# Mutating a nanobody against a Methanothrix OB-fold protein

The target was an OB-fold nucleic acid binding domain protein from unclassified Methanothrix.

Target sequence: MRNIGYEGKMVVIEGIIETECPSGCWFIVNDDTGSIYVDILPSNFVIPQKRGEDAKVYGEVVIKDGDPMIIGKMVKISGEIYQ

Starting nanobody: EVQLQESGGGLVQAGGSLRLSCAASGRTSSIFSMGWFRQAPGKEREFVAEIILKYNRPYYADSVKGRFTISRDNAKNTVYLQMNSLKPEDTAVYYCAARGLGSSPYSYWGQGTQVTVSS

Folding the sequences together gives this model.
């Protein structure tokens, strides 16, 4: 995802779950503009294995060495909310 | 086109420690994460730990949290698994694994290294 925002900005992003950690604590969301790494471990929840499904992610933009990522605060998949 | 080379397995007493290493070679710029899986006889292969290389961000299975630490060498695509407070139930073949962005779950695997924890 191109130009996701600045450090500390709260955003909602939407895309396809492309890659997912085995324990459900991080994943990659892909849309037509690119991919972004979403880390949900700091928020103390996990998601089930949902690779290929649409997700809506609410979270905080973090910039690490010039590379953006999202700390996920809430994830919605197929009507289910994880937080 | 990525090759993974494990080292450091062996026999150790319960309560002891081992350090596993995995060196990646080949087209290493395509690797997003590296990690470890293990498989005990008669059991399915299970996730142990991984590290997201770009973000230096580790993740652990619940069964090893607090005992195992994954880390990387910043200068090379080499990862380490420091295993402390080992238990007989940690006995398994440990496999290094790696994957890139957009690929299937873990596309590259090492040959495995045996870790045996005696009681």
């Amino acid at each position: 995802m191109r130009n996701i925002g600045y450090e500390g900005k709260m955003v909602v992003i939407e895309g396809i779950i492309e890659t997912e950690c085995p324990s459900g604590c991080w994943f990659i969301v892909n849309d037509d503009t690119g991919s972004i790494y979403v880390d949900i471990l700091p928020s103390n929840f996990v998601i089930p294995q949902k690779r290929g499904e649409d997700a809506k992610v609410y979270g905080e933009v973090v910039i690490k060495d010039g590379d953006p990522m999202i700390i996920g605060k809430m994830v919605k998949i197929s009507g289910e909310i994880y937080q | 086109e990525v090759q993974l080379q494990e080292s450091g397995g062996g026999l150790v007493q319960a309560g002891g420690s081992l350090r596993l290493s995995c060196a990646a070679s080949g087209r290493t710029s395509s690797i997003f994460s590296m990690g470890w899986f293990r498989q005990a006889p008669g059991k399915e292969r299970e996730f142990v730990a991984e590290i997201i290389l770009k973000y230096n961000r580790p993740y652990y299975a619940d069964s090893v949290k607090g005992r195992f630490t994954i880390s990387r060498d910043n200068a090379k695509n080499t990862v380490y698994l420091q295993m402390n407070s080992l238990k007989p139930e940690d006995t398994a073949v440990y496999y290094c694994a790696a994957r890139g962005l957009g690929s299937s779950p873990y596309s590259y695997w090492g040959q495995g290294t045996q870790v045996t924890v005696s009681s």

All structures and binding changes described here were predicted by a computational model, not observed in experiments.

## Round 1: I52V

I52V left the nanobody about as likely to bind as before, by the model. Ile52, in the binder's CDR2, lay against the target's Trp26 and Tyr37, and valine reached the same rings despite being one carbon smaller. The extra carbon apparently added little. The starting design was kept.

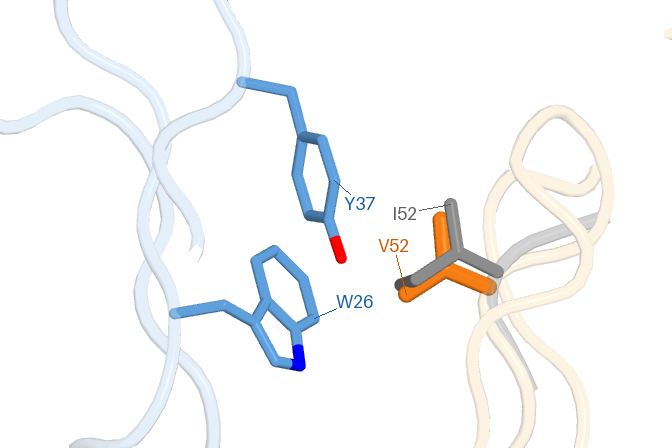
I52V beside target Trp26 and Tyr37, with the old side chain in gray, the new one in orange and target residues in blue. Throughout, dashed lines are the polar contacts of just the one model drawn; the description keeps to bonds found in a majority of the models.

## Round 2: F32D

F32D made a far poorer predicted binder than the starting design. In CDR1, Phe32 had covered the target's Trp26, Ile28 and Tyr37, and with aspartate the nanobody could not be placed reliably. A short, charged side chain probably left this hydrophobic patch uncovered while being costly to bury.

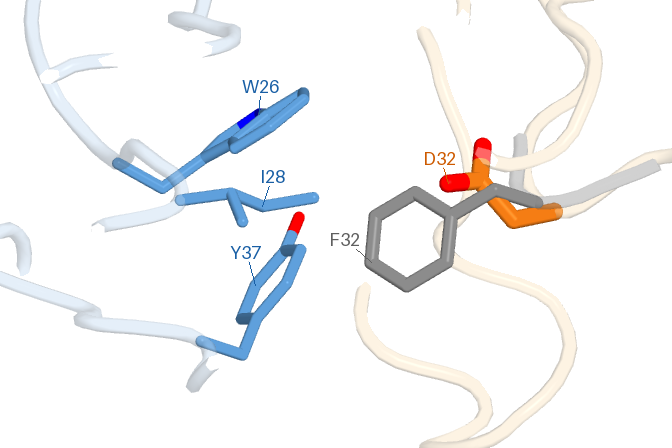
F32D with target Trp26, Ile28 and Tyr37.

## Round 3: Y59M

With Y59M, the model rated the design much less likely to bind. Tyr59 of CDR2 had rested against the target's Cys25, Trp26, Asp39 and Leu41, and hydrogen-bonded to its Tyr37 and Asp39. Methionine gave no trustworthy complex, plausibly because it offered neither a flat ring nor a hydroxyl.

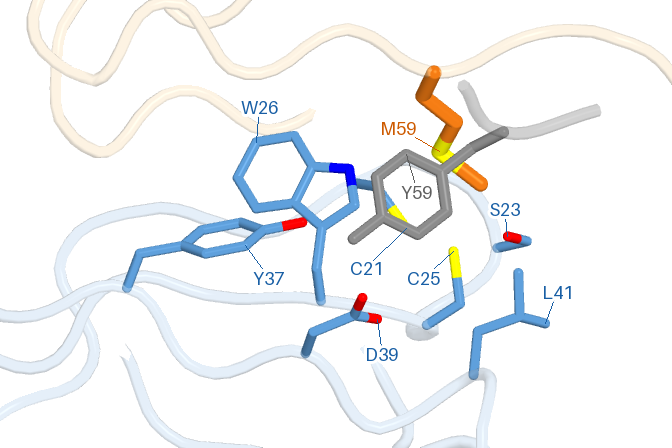
Y59M among target residues including Cys25, Trp26, Tyr37, Asp39 and Leu41.

## Round 4: Y55E

Y55E produced a much poorer predicted binder. The binder's Tyr55, in CDR2, had nestled among target Tyr37, Lys64, Asp67 and Met69, with hydrogen bonds from its own backbone to Lys64 and to the target backbone at Pro68. The mutant's position was uncertain. Glutamate removed the ring and may also have been repelled by Asp67.

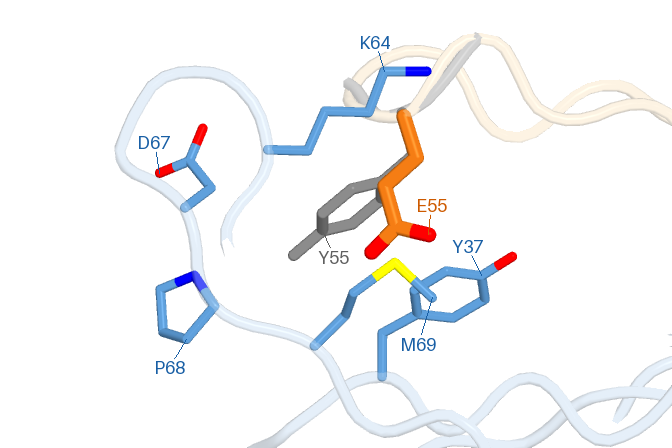
Y55E overlaid on the earlier pose, with target Tyr37, Lys64, Asp67, Pro68 and Met69.

## Round 5: R57I

R57I was neither a better nor a poorer predicted binder to any clear degree. Arg57 in CDR2 had formed a salt bridge with target Asp39, whereas isoleucine leaned on target Tyr37 and Met69. New hydrophobic contact seemed to offset the lost charge pair. Arginine stayed.

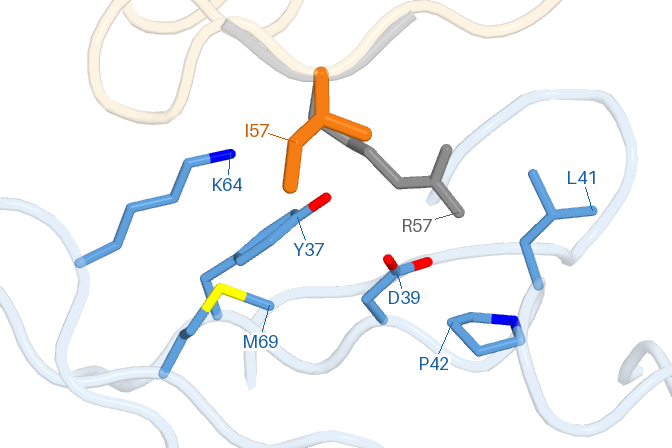
R57I near target residues including Tyr37, Asp39 and Met69.

## Round 6: Y55L

By the model, Y55L made binding far less likely. No dependable arrangement replaced the fit of binder Tyr55 against target Tyr37, Lys64, Asp67 and Met69. Since leucine is uncharged and hydrophobic, the result suggested that this site needed a particular shape as well as a greasy surface.

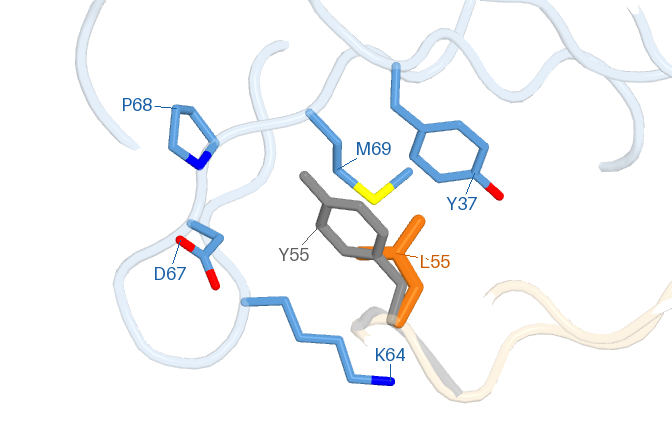
Y55L superimposed on the earlier pose beside target Tyr37, Lys64, Asp67, Pro68 and Met69.

## Round 7: Y59R

Y59R gave a far poorer predicted binder. Arginine could in principle have paired with target Asp39, but the model found no convincing way to seat this nanobody. The flexible, charged chain presumably could not reproduce the tyrosine's fit against target Cys25, Trp26 and Leu41.

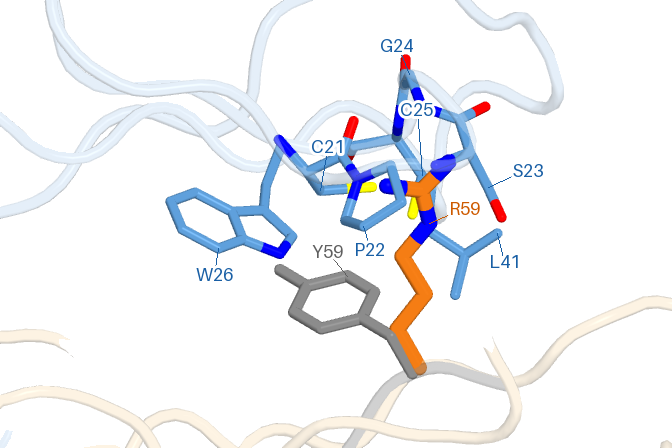
Y59R laid onto the earlier pose, near target residues including Cys25, Trp26 and Leu41.

## Round 8: Y55H

The Y55H mutant was much less likely to bind, according to the model. Histidine kept an aromatic ring at this CDR2 position, yet the complex was poorly defined. Its smaller, more polar ring may have been a poor match for target Tyr37 and Met69, which tyrosine had touched.

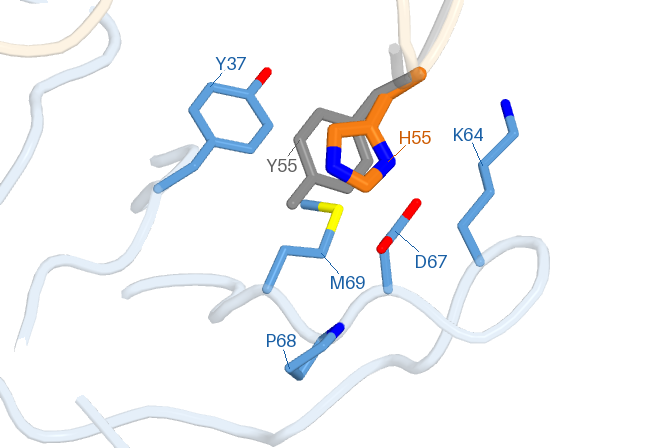
Y55H set on the earlier pose with target Tyr37, Lys64, Asp67, Pro68 and Met69.

## Round 9: Y59W

Y59W yielded a much poorer predicted binder, leaving the starting sequence as the best design so far. No reliable contacts could be read from the mutant. Tryptophan lacks the hydroxyl that likely linked binder Tyr59 to target Tyr37 and Asp39, and its larger ring may not have fitted.

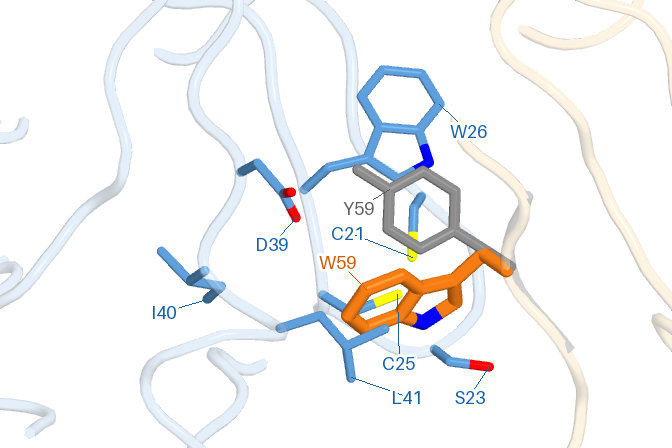
Y59W overlaid on the earlier pose, with target residues including Cys25, Trp26, Asp39 and Leu41.

## Round 10: Y55F

Y55F made the nanobody more likely to bind, by the model, and became the best design so far. Phe55 still lay against target Tyr37, Asp67 and Met69 and kept its backbone hydrogen bond to Lys64. The hydrogen bond to the backbone of target Pro68 gave way to packing against that residue. Elsewhere, binder Ser104 gained contact with target Arg51.

Taken with the glutamate, leucine and histidine results, this suggested that the six-membered ring mattered and the hydroxyl was dispensable.

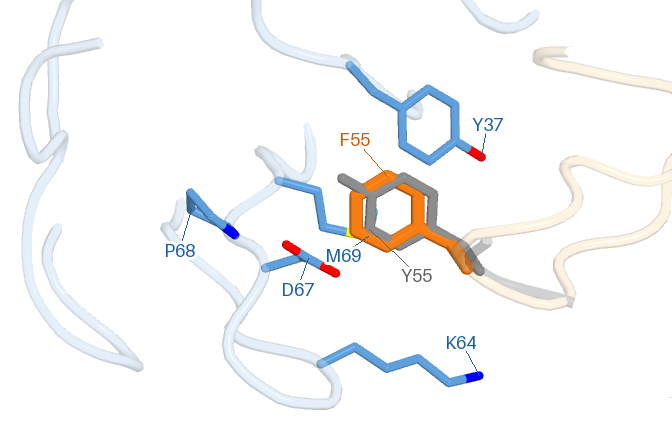
Y55F with target Tyr37, Lys64, Asp67, Pro68 and Met69.

## Round 11: Y59W alongside Phe55

Repeated on the Phe55 design, Y59W again made a far poorer predicted binder. Binder Tyr59 had retained its packing and its hydrogen bonds to target Tyr37 and Asp39, while tryptophan left the placement unresolved. The change at position 55 apparently had not made position 59 more tolerant.

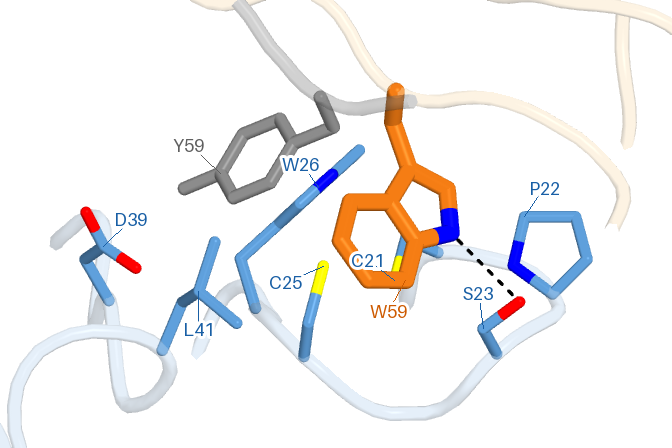
Y59W near target residues including Cys25, Trp26, Asp39 and Leu41.

## Round 12: P58T

P58T gave a better predicted binder and was carried forward with Y55F. Pro58 in CDR2 had made no consistent contact with the target, and threonine only grazed target Leu41. Nearby, binder Lys54 gained a salt bridge with target Asp67, and binder Arg57 settled against target Met69. A hydrogen bond from the backbone of binder Gly102 to target Glu18 was lost.

The benefit was probably indirect: proline restricts the backbone, and replacing it may have let neighbouring side chains sit better.

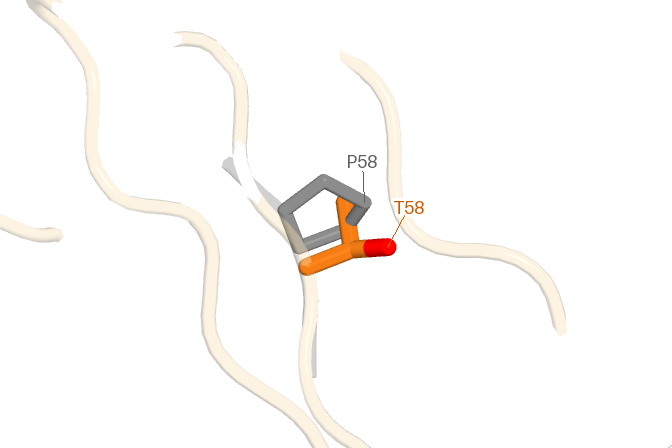
P58T, with no target residue close enough to be drawn.

## Round 13: I52V, L101R and P105D

Together, I52V, L101R and P105D made binding more likely, by the model, and all three joined the best design so far. Val52 kept the contacts with target Trp26 and Tyr37. In CDR3, Leu101 had touched target Ile28, whereas Arg101 hydrogen-bonded to the side chain and backbone of target Ser35 and, through its own backbone, to target Thr19. Position 105, also in CDR3, had no lasting target contact as proline or aspartate.

Arginine's new bonds offered a plausible explanation, especially as I52V alone had been neutral earlier. However, Asp105 could have altered the loop, and no single mutation could be credited.

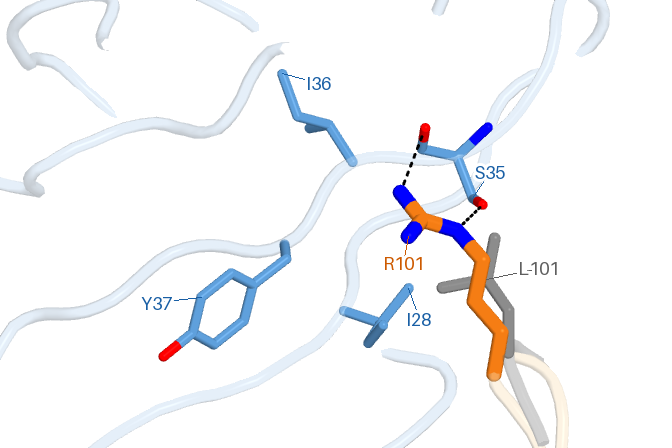
L101R with target Ile28, Ser35, Ile36 and Tyr37.

## Round 14: F32N

F32N was a much poorer predicted binder than the round 13 design. Without the CDR1 ring over target Trp26, Ile28 and Tyr37, no credible complex emerged. Asparagine is neutral, so losing the large hydrophobic side chain explained both this result and F32D better than charge did.

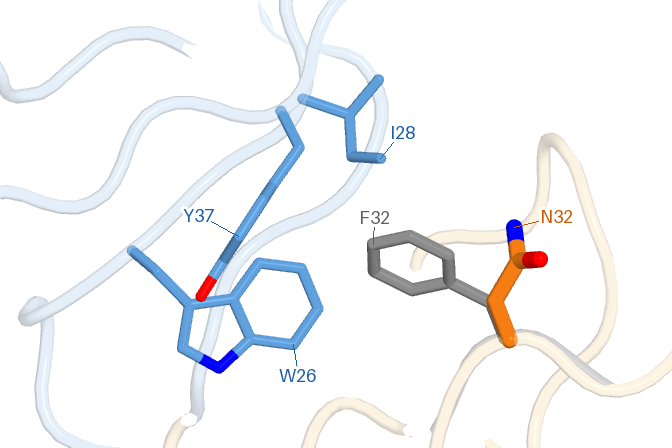
F32N superimposed on the earlier pose with target Trp26, Ile28 and Tyr37.

## Round 15: S103L

S103L left the design less likely to bind, by the model, and was dropped. Serine and leucine at this CDR3 position both hydrogen-bonded to target Thr19 through their backbone, so the added bulk brought no new contact. Elsewhere, binder Arg57 stopped packing against target Asp39. The contacts at position 103 did not explain the decline.

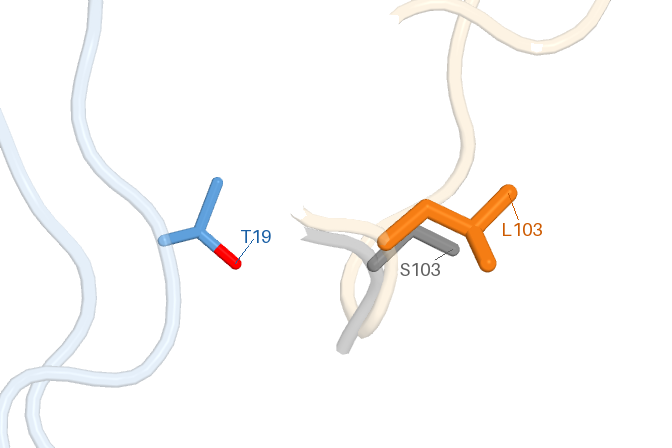
S103L beside target Thr19.

## Round 16: E50I

E50I resulted in a far poorer predicted binder. Glu50 of CDR2 had both lain against target Trp26 and hydrogen-bonded to it, while isoleucine merely brushed target Pro22 and Trp26. In CDR3, Arg99 lost its contact with Trp26 and its bond to the backbone of target Glu20, and Arg101 lost its backbone bond to target Thr19.

Glutamate probably accepted a hydrogen bond from the tryptophan's ring NH, which isoleucine cannot do, and this may have helped align the surrounding interface.

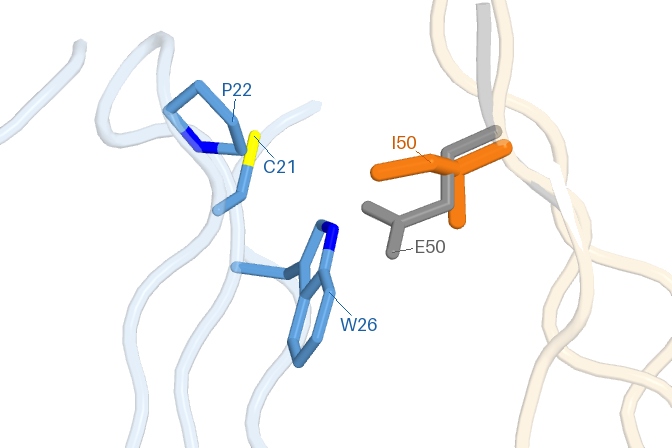
E50I with target Cys21, Pro22 and Trp26.

## Round 17: S33R, T58P and R101V

Combining S33R, T58P and R101V made the nanobody much less likely to bind, by the model. Ser33 in CDR1 had lightly touched target Trp26, binder Thr58 had skimmed target Leu41, and binder Arg101 had bonded to target Thr19 and Ser35. The mutant could not be positioned with confidence. Crowding by Arg33, a stiffer CDR2 or the loss of Arg101's side-chain bonds could each have contributed, but the effects were not separated.

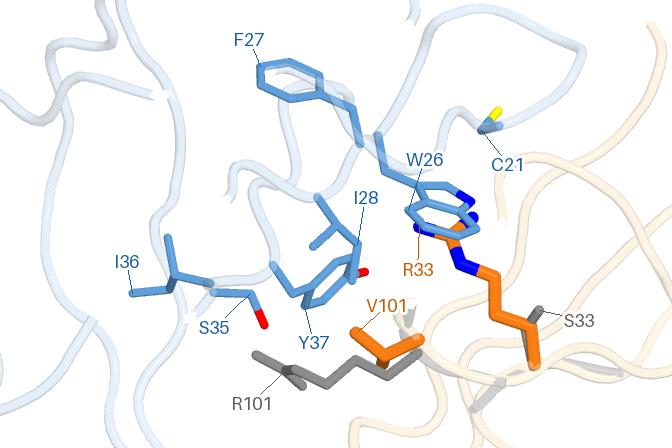
R101V and S33R laid onto the earlier pose, with target residues including Trp26, Ile28, Ser35 and Tyr37.

## Round 18: F32A, T58V and Y106H

The design carrying F32A, T58V and Y106H was a far poorer predicted binder. Beforehand, binder Phe32 had covered target Trp26, Ile28 and Tyr37, binder Thr58 had just reached target Leu41, and Tyr106 of CDR3 had rested on target Pro22. Afterwards there was no well-defined complex. Losing Phe32 fitted the earlier results at that position, although the other two mutations may have shared the blame.

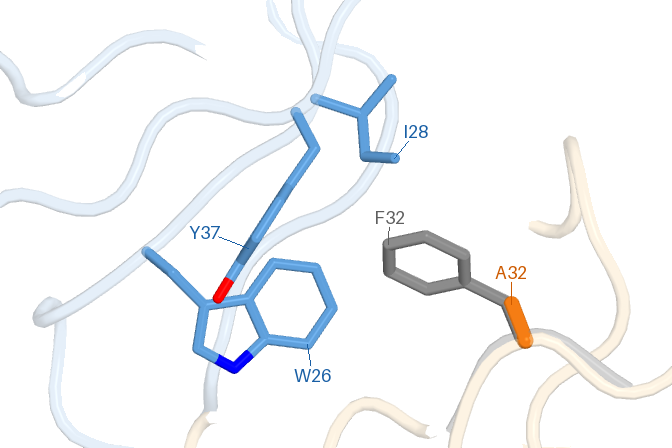
F32A overlaid on the earlier pose with target Trp26, Ile28 and Tyr37.

## The final design: I52V, Y55F, P58T, L101R and P105D

The best design overall came from round 13. It was a far better predicted binder than the starting nanobody, with a confidently modelled interface.

Final sequence: EVQLQESGGGLVQAGGSLRLSCAASGRTSSIFSMGWFRQAPGKEREFVAEIVLKFNRTYYADSVKGRFTISRDNAKNTVYLQMNSLKPEDTAVYYCAARGRGSSDYSYWGQGTQVTVSS

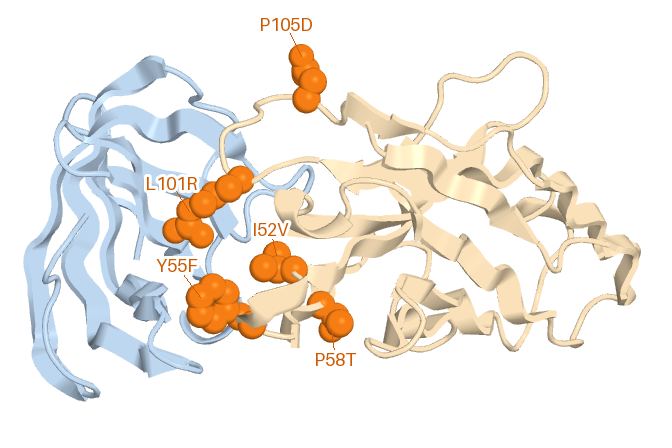
The whole final complex, with the target in pale blue, the binder in pale orange and side chains that differ from the start as orange spheres.

## What this target wants from a binder

The predictions favored hydrophobic cover for the target's Trp26, Ile28 and Tyr37, supported by well-placed polar groups. On the binder, that meant phenylalanine at 32, glutamate at 50, isoleucine or valine at 52, and tyrosine at 59. Position 55 favored a six-membered aromatic ring, with phenylalanine ahead of tyrosine.

Around this core, the model preferred threonine to proline at binder position 58 and accepted arginine or isoleucine at 57. Arg101 was favored only as part of a combination. Binder Phe47 and Tyr106 met target Pro22, binder Lys54 paired with target Asp67, and binder Arg99 lay on target Thr19 and Trp26, though none was tested alone.

The predictions argued against small polar residues at binder position 32, isoleucine at 50, glutamate, leucine or histidine at 55, methionine, arginine or tryptophan at 59, and, less strongly, leucine at 103.